User: The target is a glutaredoxin from unclassified Cyanobacteriota: MTTTTDPQALEAEILSEITTHKICAFTKGSKAMPRCGFTMQLKQFFDNLGYPYEFVDVLENMEKRDKLSQMTNWPTLPKVFIGGKFYGDTDILDEMVANGDLETLLKATFDGEAPAQS

The starting minibinder is: SPSEELVEEVVRQLAEVKNDPDREEKVRKILEALAKKISLAANFVALHELLNEKLPGPEDQEFKRLAMTTVHELVKEKRRQQ

Co-folded model of the target and the binder:
């Protein structure tokens, strides 16, 4: 029936995605095929950290993009969630790297587990 | 911590102007003053969460969007200067 136009279904879907994945970003393009420079930037950033992460591609899903903007009060993509909390975009994450807060957050989010070494 | 105290005070100031007819200008001035003292980007999560805690109702959604849009603008302006 619904093709994602039901607001309650969209909110439930988003909440499921951000709780299922400890790092979840809503992006233009997927991990396999980024479609925006910011998405590629974010991919390279998380690949270097080594923790598991997921991108949810919303490039062509305007209803989901609108719902995310409503839920976060934030106007742009990518939208990054860590441990179910909203952490903004790449500008916010860059600052958290620079001050060491991101490492602390990720250790707590993954219960002190070290990132994968590849 | 000093940053947490500043964020808490700023959120109180923001809440006080949420129904002010000049709220767009006042919100920007409040957030500009905070940005001179601390990094908005570094304190983004604390600010975002405290706004949601202090302004939890659906009637506050438009004001919170104004506040966070203003944060976004100020963060982008600072990044352009660097």
């Amino acid at each position: 029936m619904t093709t994602t136009t039901d607001p309650q279904a969209l909110e439930a879907e988003i909440l499921s995605e951000i709780t299922t994945h400890k790092i979840c970003a809503f992006t233009k393009g997927s991990k396999a095929m980024p479609r925006c420079g910011f998405t590629m930037q974010l991919k390279q950033f998380f690949d270097n950290l080594g923790y598991p992460y997921e991108f949810v591609d919303v490039l062509e899903n305007m209803e989901k993009r609108d719902k995310l903007s409503q839920m976060t009060n934030w106007p742009t993509l990518p939208k990054v969630f860590i441990g179910g909390k909203f952490y903004g975009d790449t500008d916010i994450l860059d600052e958290m790297v620079a001050n060491g807060d991101l490492e602390t957050l990720l250790k707590a989010t993954f219960d002190g587990e070290a990132p994968a070494q590849s | 911590s000093p940053s947490e105290e500043l964020v808490e005070e700023v959120v109180r100031q923001l809440a006080e102007v949420k129904n002010d007819p000049d709220r767009e200008e006042k919100v920007r001035k409040i957030l500009e003053a905070l940005a001179k003292k601390i990094s908005l980007a570094a304190n983004f999560v604390a600010l975002h969460e405290l706004l949601n805690e202090k302004l939890p109702g659906p009637e506050d959604q438009e004001f919170k969007r104004l506040a966070m849009t203003t944060v976004h603008e100020l963060v982008k302006e600072k990044r352009r200067q660097q």

Model: All structures and binding changes here are computational predictions, not observations.

User: Does Ala41Phe + Glu49Arg + Lys76Val in the binder sacrifice binding strength?

Model: Yes, predicted strength falls sharply. Originally, the binder's loop residue Ala41 rests against target Ile92 and Glu95, Glu49 in helix 3 forms a salt bridge with target Lys85, and Lys76 in helix 4 grazes target Asp91. The mutant cannot be placed reliably, so crowding by phenylalanine and repulsion of arginine are only guesses. The starting design remains the baseline.

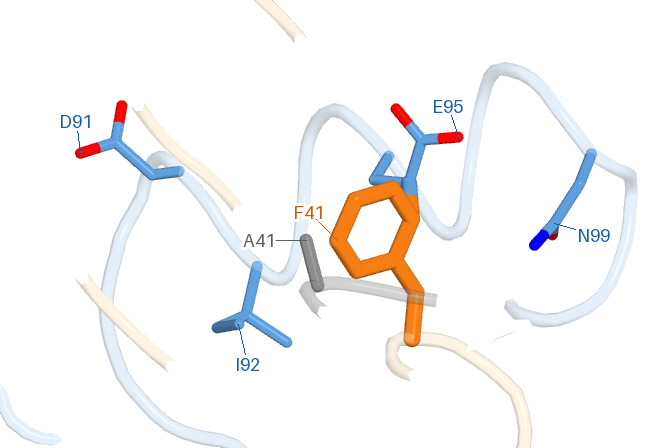
Ala41Phe, with the old side chain gray and the new orange, beside target Asp91, Ile92, Glu95 and Asn99 in blue. The close-ups each come from a single predicted structure, whose polar contacts are dashed; the description keeps to bonds found in a majority of the models.

User: Summarise the binding consequence of Glu49Asp + Val71Leu + Arg79Asn.

Model: Essentially unaltered predicted binding, so the baseline stays. Asp49 keeps the salt bridge to target Lys85, and position 71 brushes target Ile92 instead of Trp74. Asn79 exchanges arginine's salt bridges to target Asp91 and Asp94 for a hydrogen bond to Asp91's backbone. New hydrogen bonds from binder His48 and Asn52 to target Asn73 may compensate.

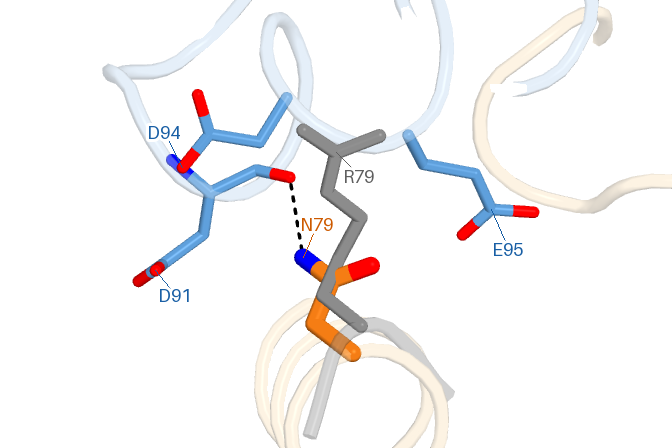
Arg79Asn near target Asp91, Asp94 and Glu95, with the old binder overlaid on the new pose.

User: Quick check on Val10Ala + Val45Pro: gain, loss, or wash?

Model: A predicted gain, and this mutant becomes the baseline. Position 10 in helix 1 makes no lasting target contact. Pro45, early in helix 3, keeps valine's contact with target Tyr87 and adds Lys85, while binder Ala42 reaches target Asp101. Proline often suits a helix's first turn and is the likelier contributor, though neither mutation is isolated.

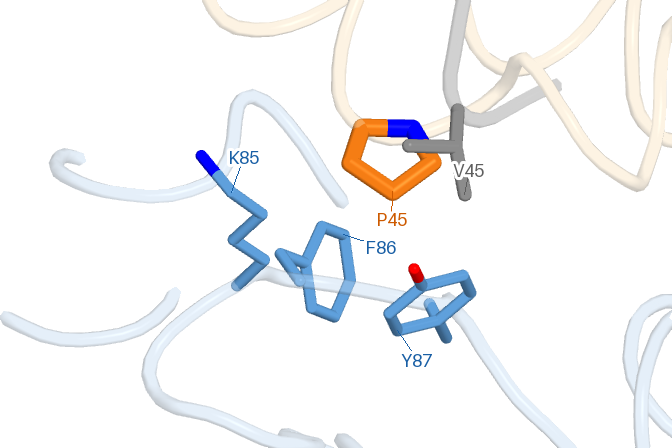
Val45Pro beside target Lys85, Phe86 and Tyr87.

User: True or false: Phe44Trp + Met68Val binds less tightly than the baseline.

Model: True, it is predicted to bind far less tightly. Binder Phe44 nestles among target Trp74, Phe86, Tyr87, Gly88 and Ile92. Tryptophan adds a hydrogen bond to Phe86's backbone but retains only Phe86 and Tyr87, suggesting it is too large for this hydrophobic patch. Val68 in helix 4 still meets target Trp74 and adds Asn73, but may share responsibility.

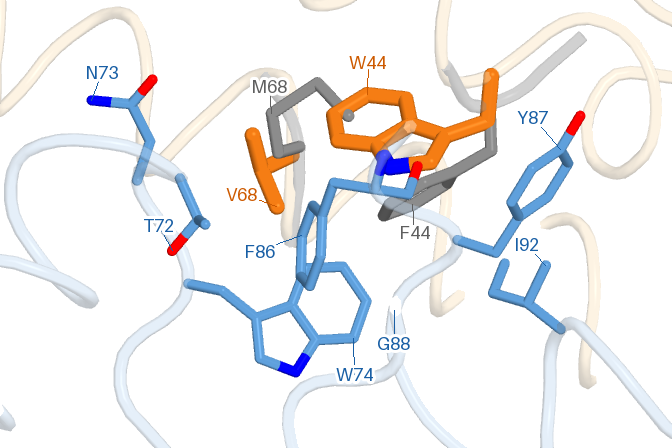
Phe44Trp + Met68Val among target Asn73, Trp74, Phe86, Tyr87 and Ile92.

User: Is Pro45Ser + Gln61Arg a weaker or stronger partner?

Model: Apparently neither, by prediction. Ser45 keeps contact with target Tyr87 but loses Lys85, against which binder Glu49 now packs. Arg61 in helix 4 leans on target Gln70, giving up glutamine's hydrogen bonds to that residue's backbone and to Asn73. Neither mutation is kept.

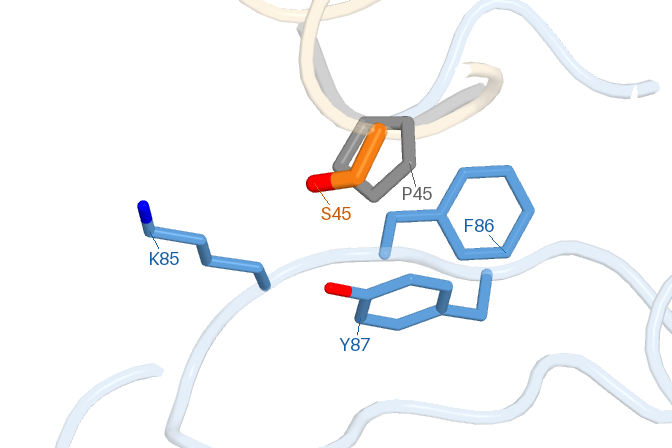
Pro45Ser beside target Lys85, Phe86 and Tyr87.

User: Does Ala42Ser sacrifice binding strength?

Model: No, predicted strength improves, and Ser42 joins the baseline. This loop residue still sits against target Asp101 and now hydrogen-bonds to both Asn99 and Asp101. The hydroxyl probably helps by pairing with these polar neighbours while adding little bulk.

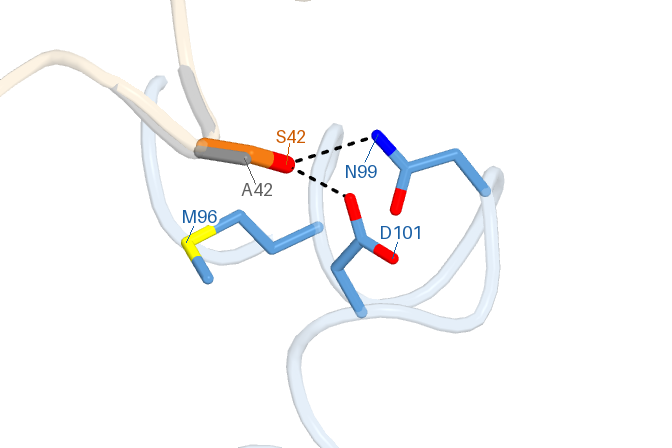
Ala42Ser near target Met96, Asn99 and Asp101.

User: Summarise what Pro45Leu does to binding.

Model: Reduced binding is predicted, so proline stays. Leucine touches target Lys85 and Tyr87 but misses Phe86, which proline reaches in this baseline. Binder His48 also loses its hydrogen bond to the backbone of target Met71, suggesting that the larger side chain shifts helix 3.

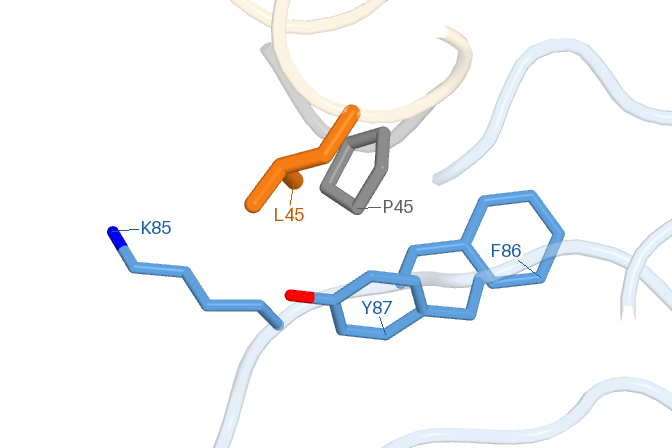
Pro45Leu beside target Lys85, Phe86 and Tyr87.

User: Glu25Ala + Phe44Leu + His48Gln: gain, loss, or wash?

Model: A computed gain, and all three enter the baseline. Position 25 in helix 2 has no stable target contact. Leu44 occupies phenylalanine's hydrophobic patch, missing only target Gly88. Gln48 keeps the backbone bond to target Met71 and contact with Thr72, but drops histidine's bond to Thr72 and contact with Phe86. Binder Asn52 also gains a bond to target Met71's backbone. Helix 3 may settle better without the two rings, but no single mutation can be credited.

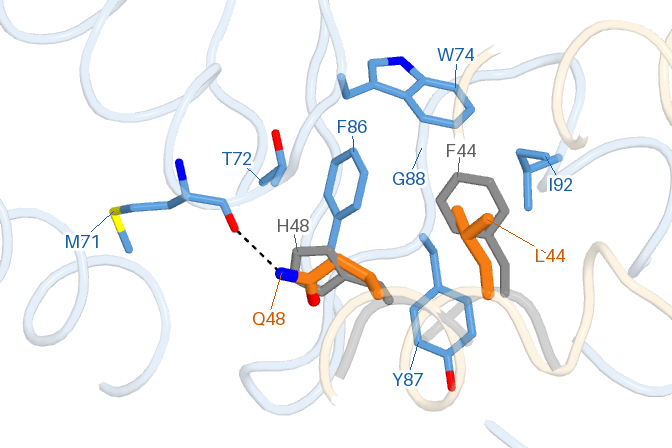
Phe44Leu + His48Gln among target Met71, Thr72, Trp74, Phe86, Tyr87 and Ile92.

User: True or false: Gln48Asn binds less tightly than the baseline.

Model: False; modelled binding is roughly equal. The shorter amide preserves the contacts with target Met71 and Thr72 and adds a hydrogen bond to Asn73, while binder Met68 loses target Phe86. Either amide seems suitable, and Gln48 stays.

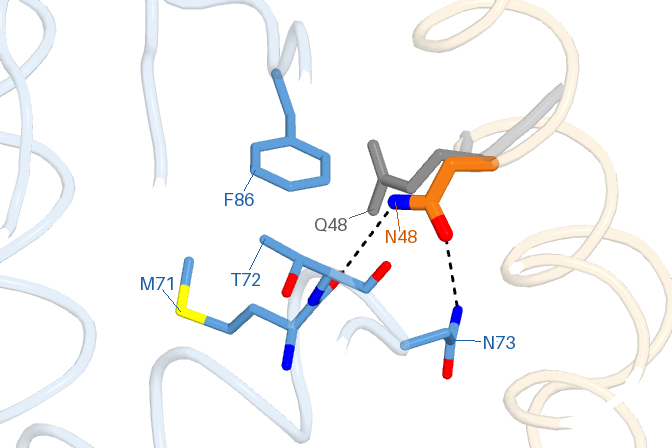
Gln48Asn near target Met71, Thr72, Asn73 and Phe86.

User: Is Ala46Leu + His72Lys a weaker or stronger partner?

Model: Neither, the predictions suggest, so the baseline holds. Position 46 in helix 3 makes no persistent target contact. In helix 4, Lys72 stays against target Trp74 and replaces histidine's hydrogen bonds to Asp89 and Asp91 with salt bridges. The cost of stripping water from the charges may cancel their attraction.

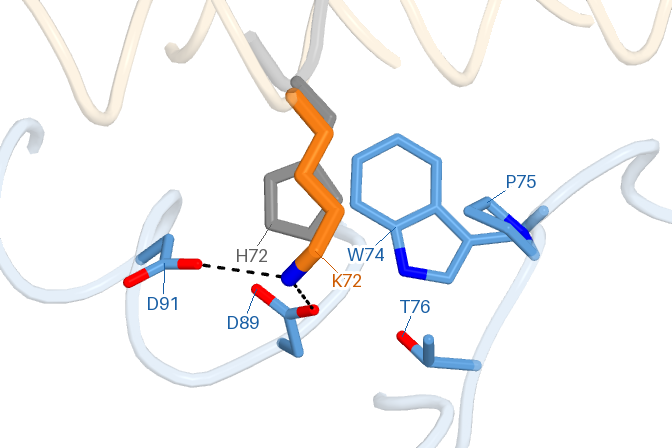
His72Lys near target Trp74, Asp89 and Asp91.

User: Does Ser39Asp + Lys64Arg sacrifice binding strength?

Model: No, predicted strength is about preserved, and the baseline is unchanged. Asp39 in the loop keeps serine's hydrogen bond to target Asn99 but brings negative charge close to Glu95. Arg64 in helix 4 adds a hydrogen bond to its existing contact with target Asn73, possibly offsetting that repulsion.

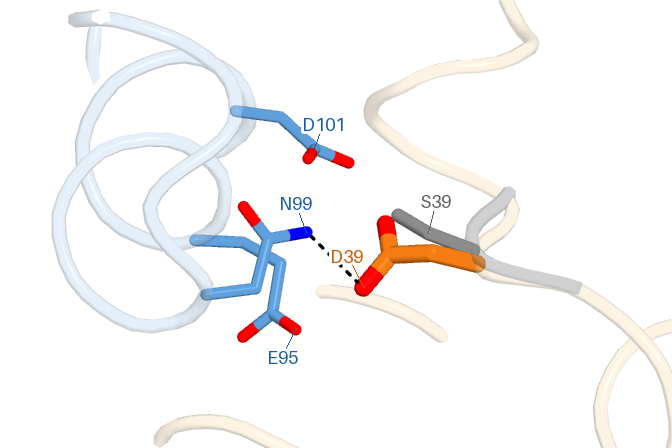
Ser39Asp near target Glu95, Asn99 and Asp101.

User: Summarise the binding consequence of Ser42Ala + Pro45Val.

Model: Greatly reduced binding is predicted. Both mutations restore starting residues. Ala42 loses the hydrogen bonds to target Asn99 and Asp101, consistent with serine's earlier benefit. Val45 still touches target Lys85 and Tyr87, but binder Leu44 loses target Phe86, so altered seating of helix 3 may add to the cost.

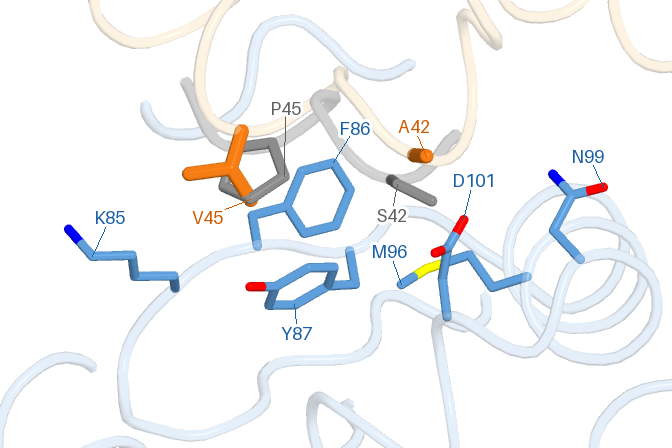
Ser42Ala + Pro45Val near target Lys85, Tyr87, Asn99 and Asp101.

User: Quick check on Ala41Phe + Lys64Arg + Met68Ser: gain, loss, or wash?

Model: A predicted loss. Phe41 meets target Ile92 and Glu95 as alanine does, while Arg64 only skims Asn73. Ser68 retains target Asn73 but loses methionine's contacts with Trp74 and Phe86. Uncovering those aromatic rings plausibly hurts, though bulk at binder position 41 may also matter.

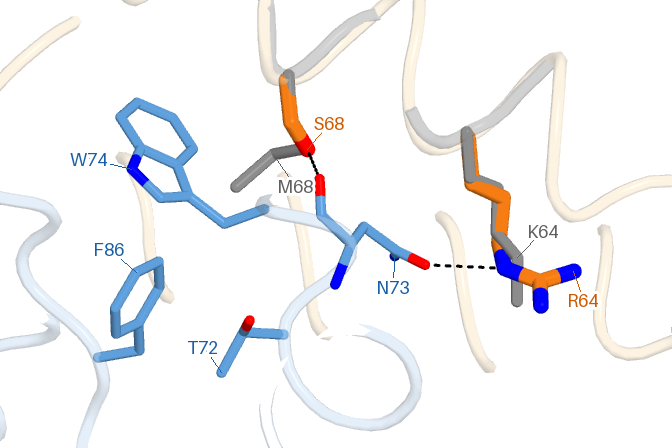
Lys64Arg + Met68Ser near target Thr72, Asn73, Trp74 and Phe86.

User: True or false: Glu49Lys + Lys64Asp + Lys78Arg binds less tightly than the baseline.

Model: True, it is expected to bind less tightly. Asp64 still touches target Asn73, and Arg78 in helix 4 preserves the salt bridge to target Glu95. Lys49 loses glutamate's pairing with target Lys85, making that charge reversal the likeliest cause.

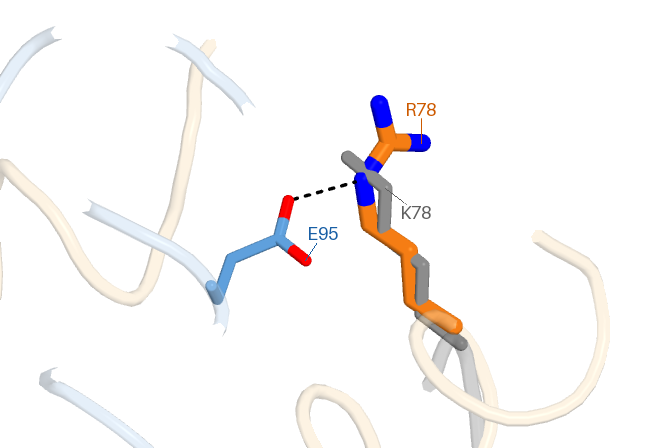
Lys78Arg beside target Glu95.

User: Is Lys78Glu a weaker or stronger partner?

Model: Apparently neither, as modelled. The salt bridge to target Glu95 gives way to two neighbouring negative charges, so the contacts do not explain this tolerance. Lys78 stays, although its bridge seems dispensable.

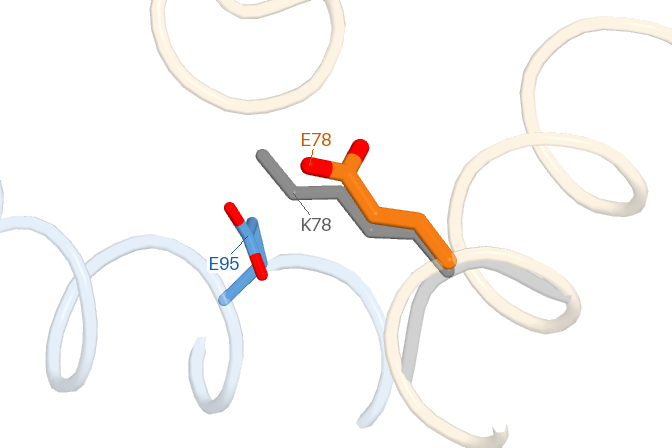
Lys78Glu beside target Glu95.

User: Does Ala41Tyr sacrifice binding strength?

Model: Yes, predicted strength drops. Tyrosine keeps alanine's contacts with target Ile92 and Glu95, but binder Gln48 and Asn52 lose their bonds to target Met71's backbone, with Gln48 switching to Thr72. The ring probably displaces helix 3, which fits the losses in both Phe41 mutants.

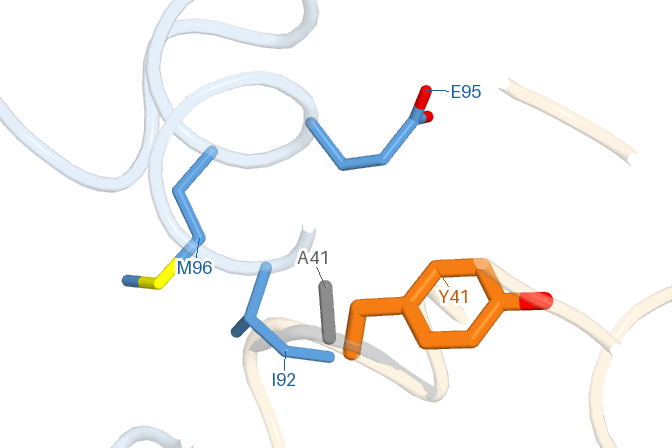
Ala41Tyr near target Ile92, Glu95 and Met96.

User: Summarise what Pro45Tyr + Lys64Thr does to binding.

Model: Reduced binding, by prediction. Thr64 maintains contact with target Asn73. Tyr45 keeps target Lys85 but loses Tyr87, and binder Glu49 loses its salt bridge to Lys85. As with leucine, excess bulk at position 45 is a plausible cause.

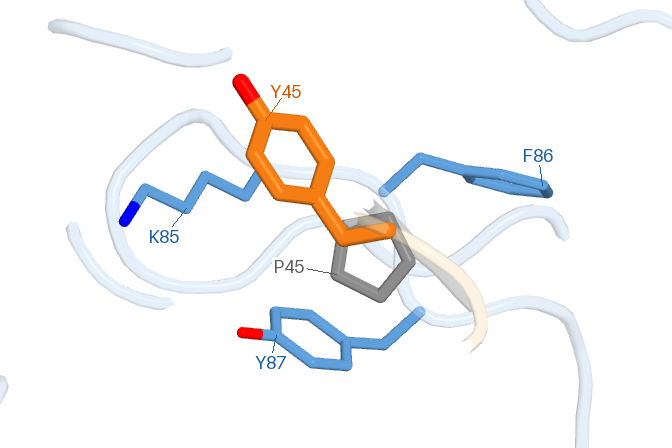
Pro45Tyr beside target Lys85, Phe86 and Tyr87.

User: Which design is best overall?

Model: The baseline carrying Val10Ala + Glu25Ala + Ala42Ser + Phe44Leu + Val45Pro + His48Gln, with a confidently modelled interface and far better predicted binding than the start: SPSEELVEEAVRQLAEVKNDPDREAKVRKILEALAKKISLASNLPALQELLNEKLPGPEDQEFKRLAMTTVHELVKEKRRQQ

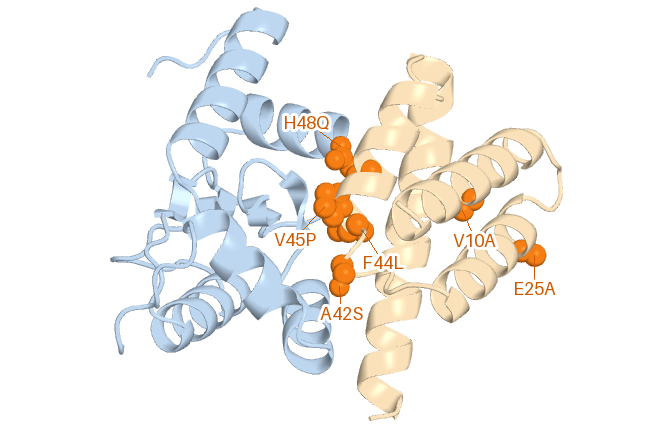
The final complex, target pale blue and binder pale orange, with side chains changed from the start as orange spheres.

User: What does this target want from a binder?

Model: The predictions favor a hydrophobic centre, with binder Leu44 against target Trp74, Phe86, Tyr87 and Ile92, and binder Met68 covering Trp74 and Phe86. Nearby, they favor compact binder residues: alanine at 41 and proline at 45, where serine also seems tolerated.

Around that centre, they favor a hydroxyl at binder position 42 for target Asn99 and Asp101, amides at 48 and 52 for target Met71's backbone, and an acid at 49 for target Lys85. Histidine or lysine at 72 suits target Asp89 and Asp91, while salt bridges from binder positions 78 and 79 appear less important.

They disfavor aromatics at 41, bulky residues at 45 and losing the hydroxyl at 42. On the less certain evidence of combined mutations, they also disfavor tryptophan at 44, positive charge at 49 and short side chains at 68.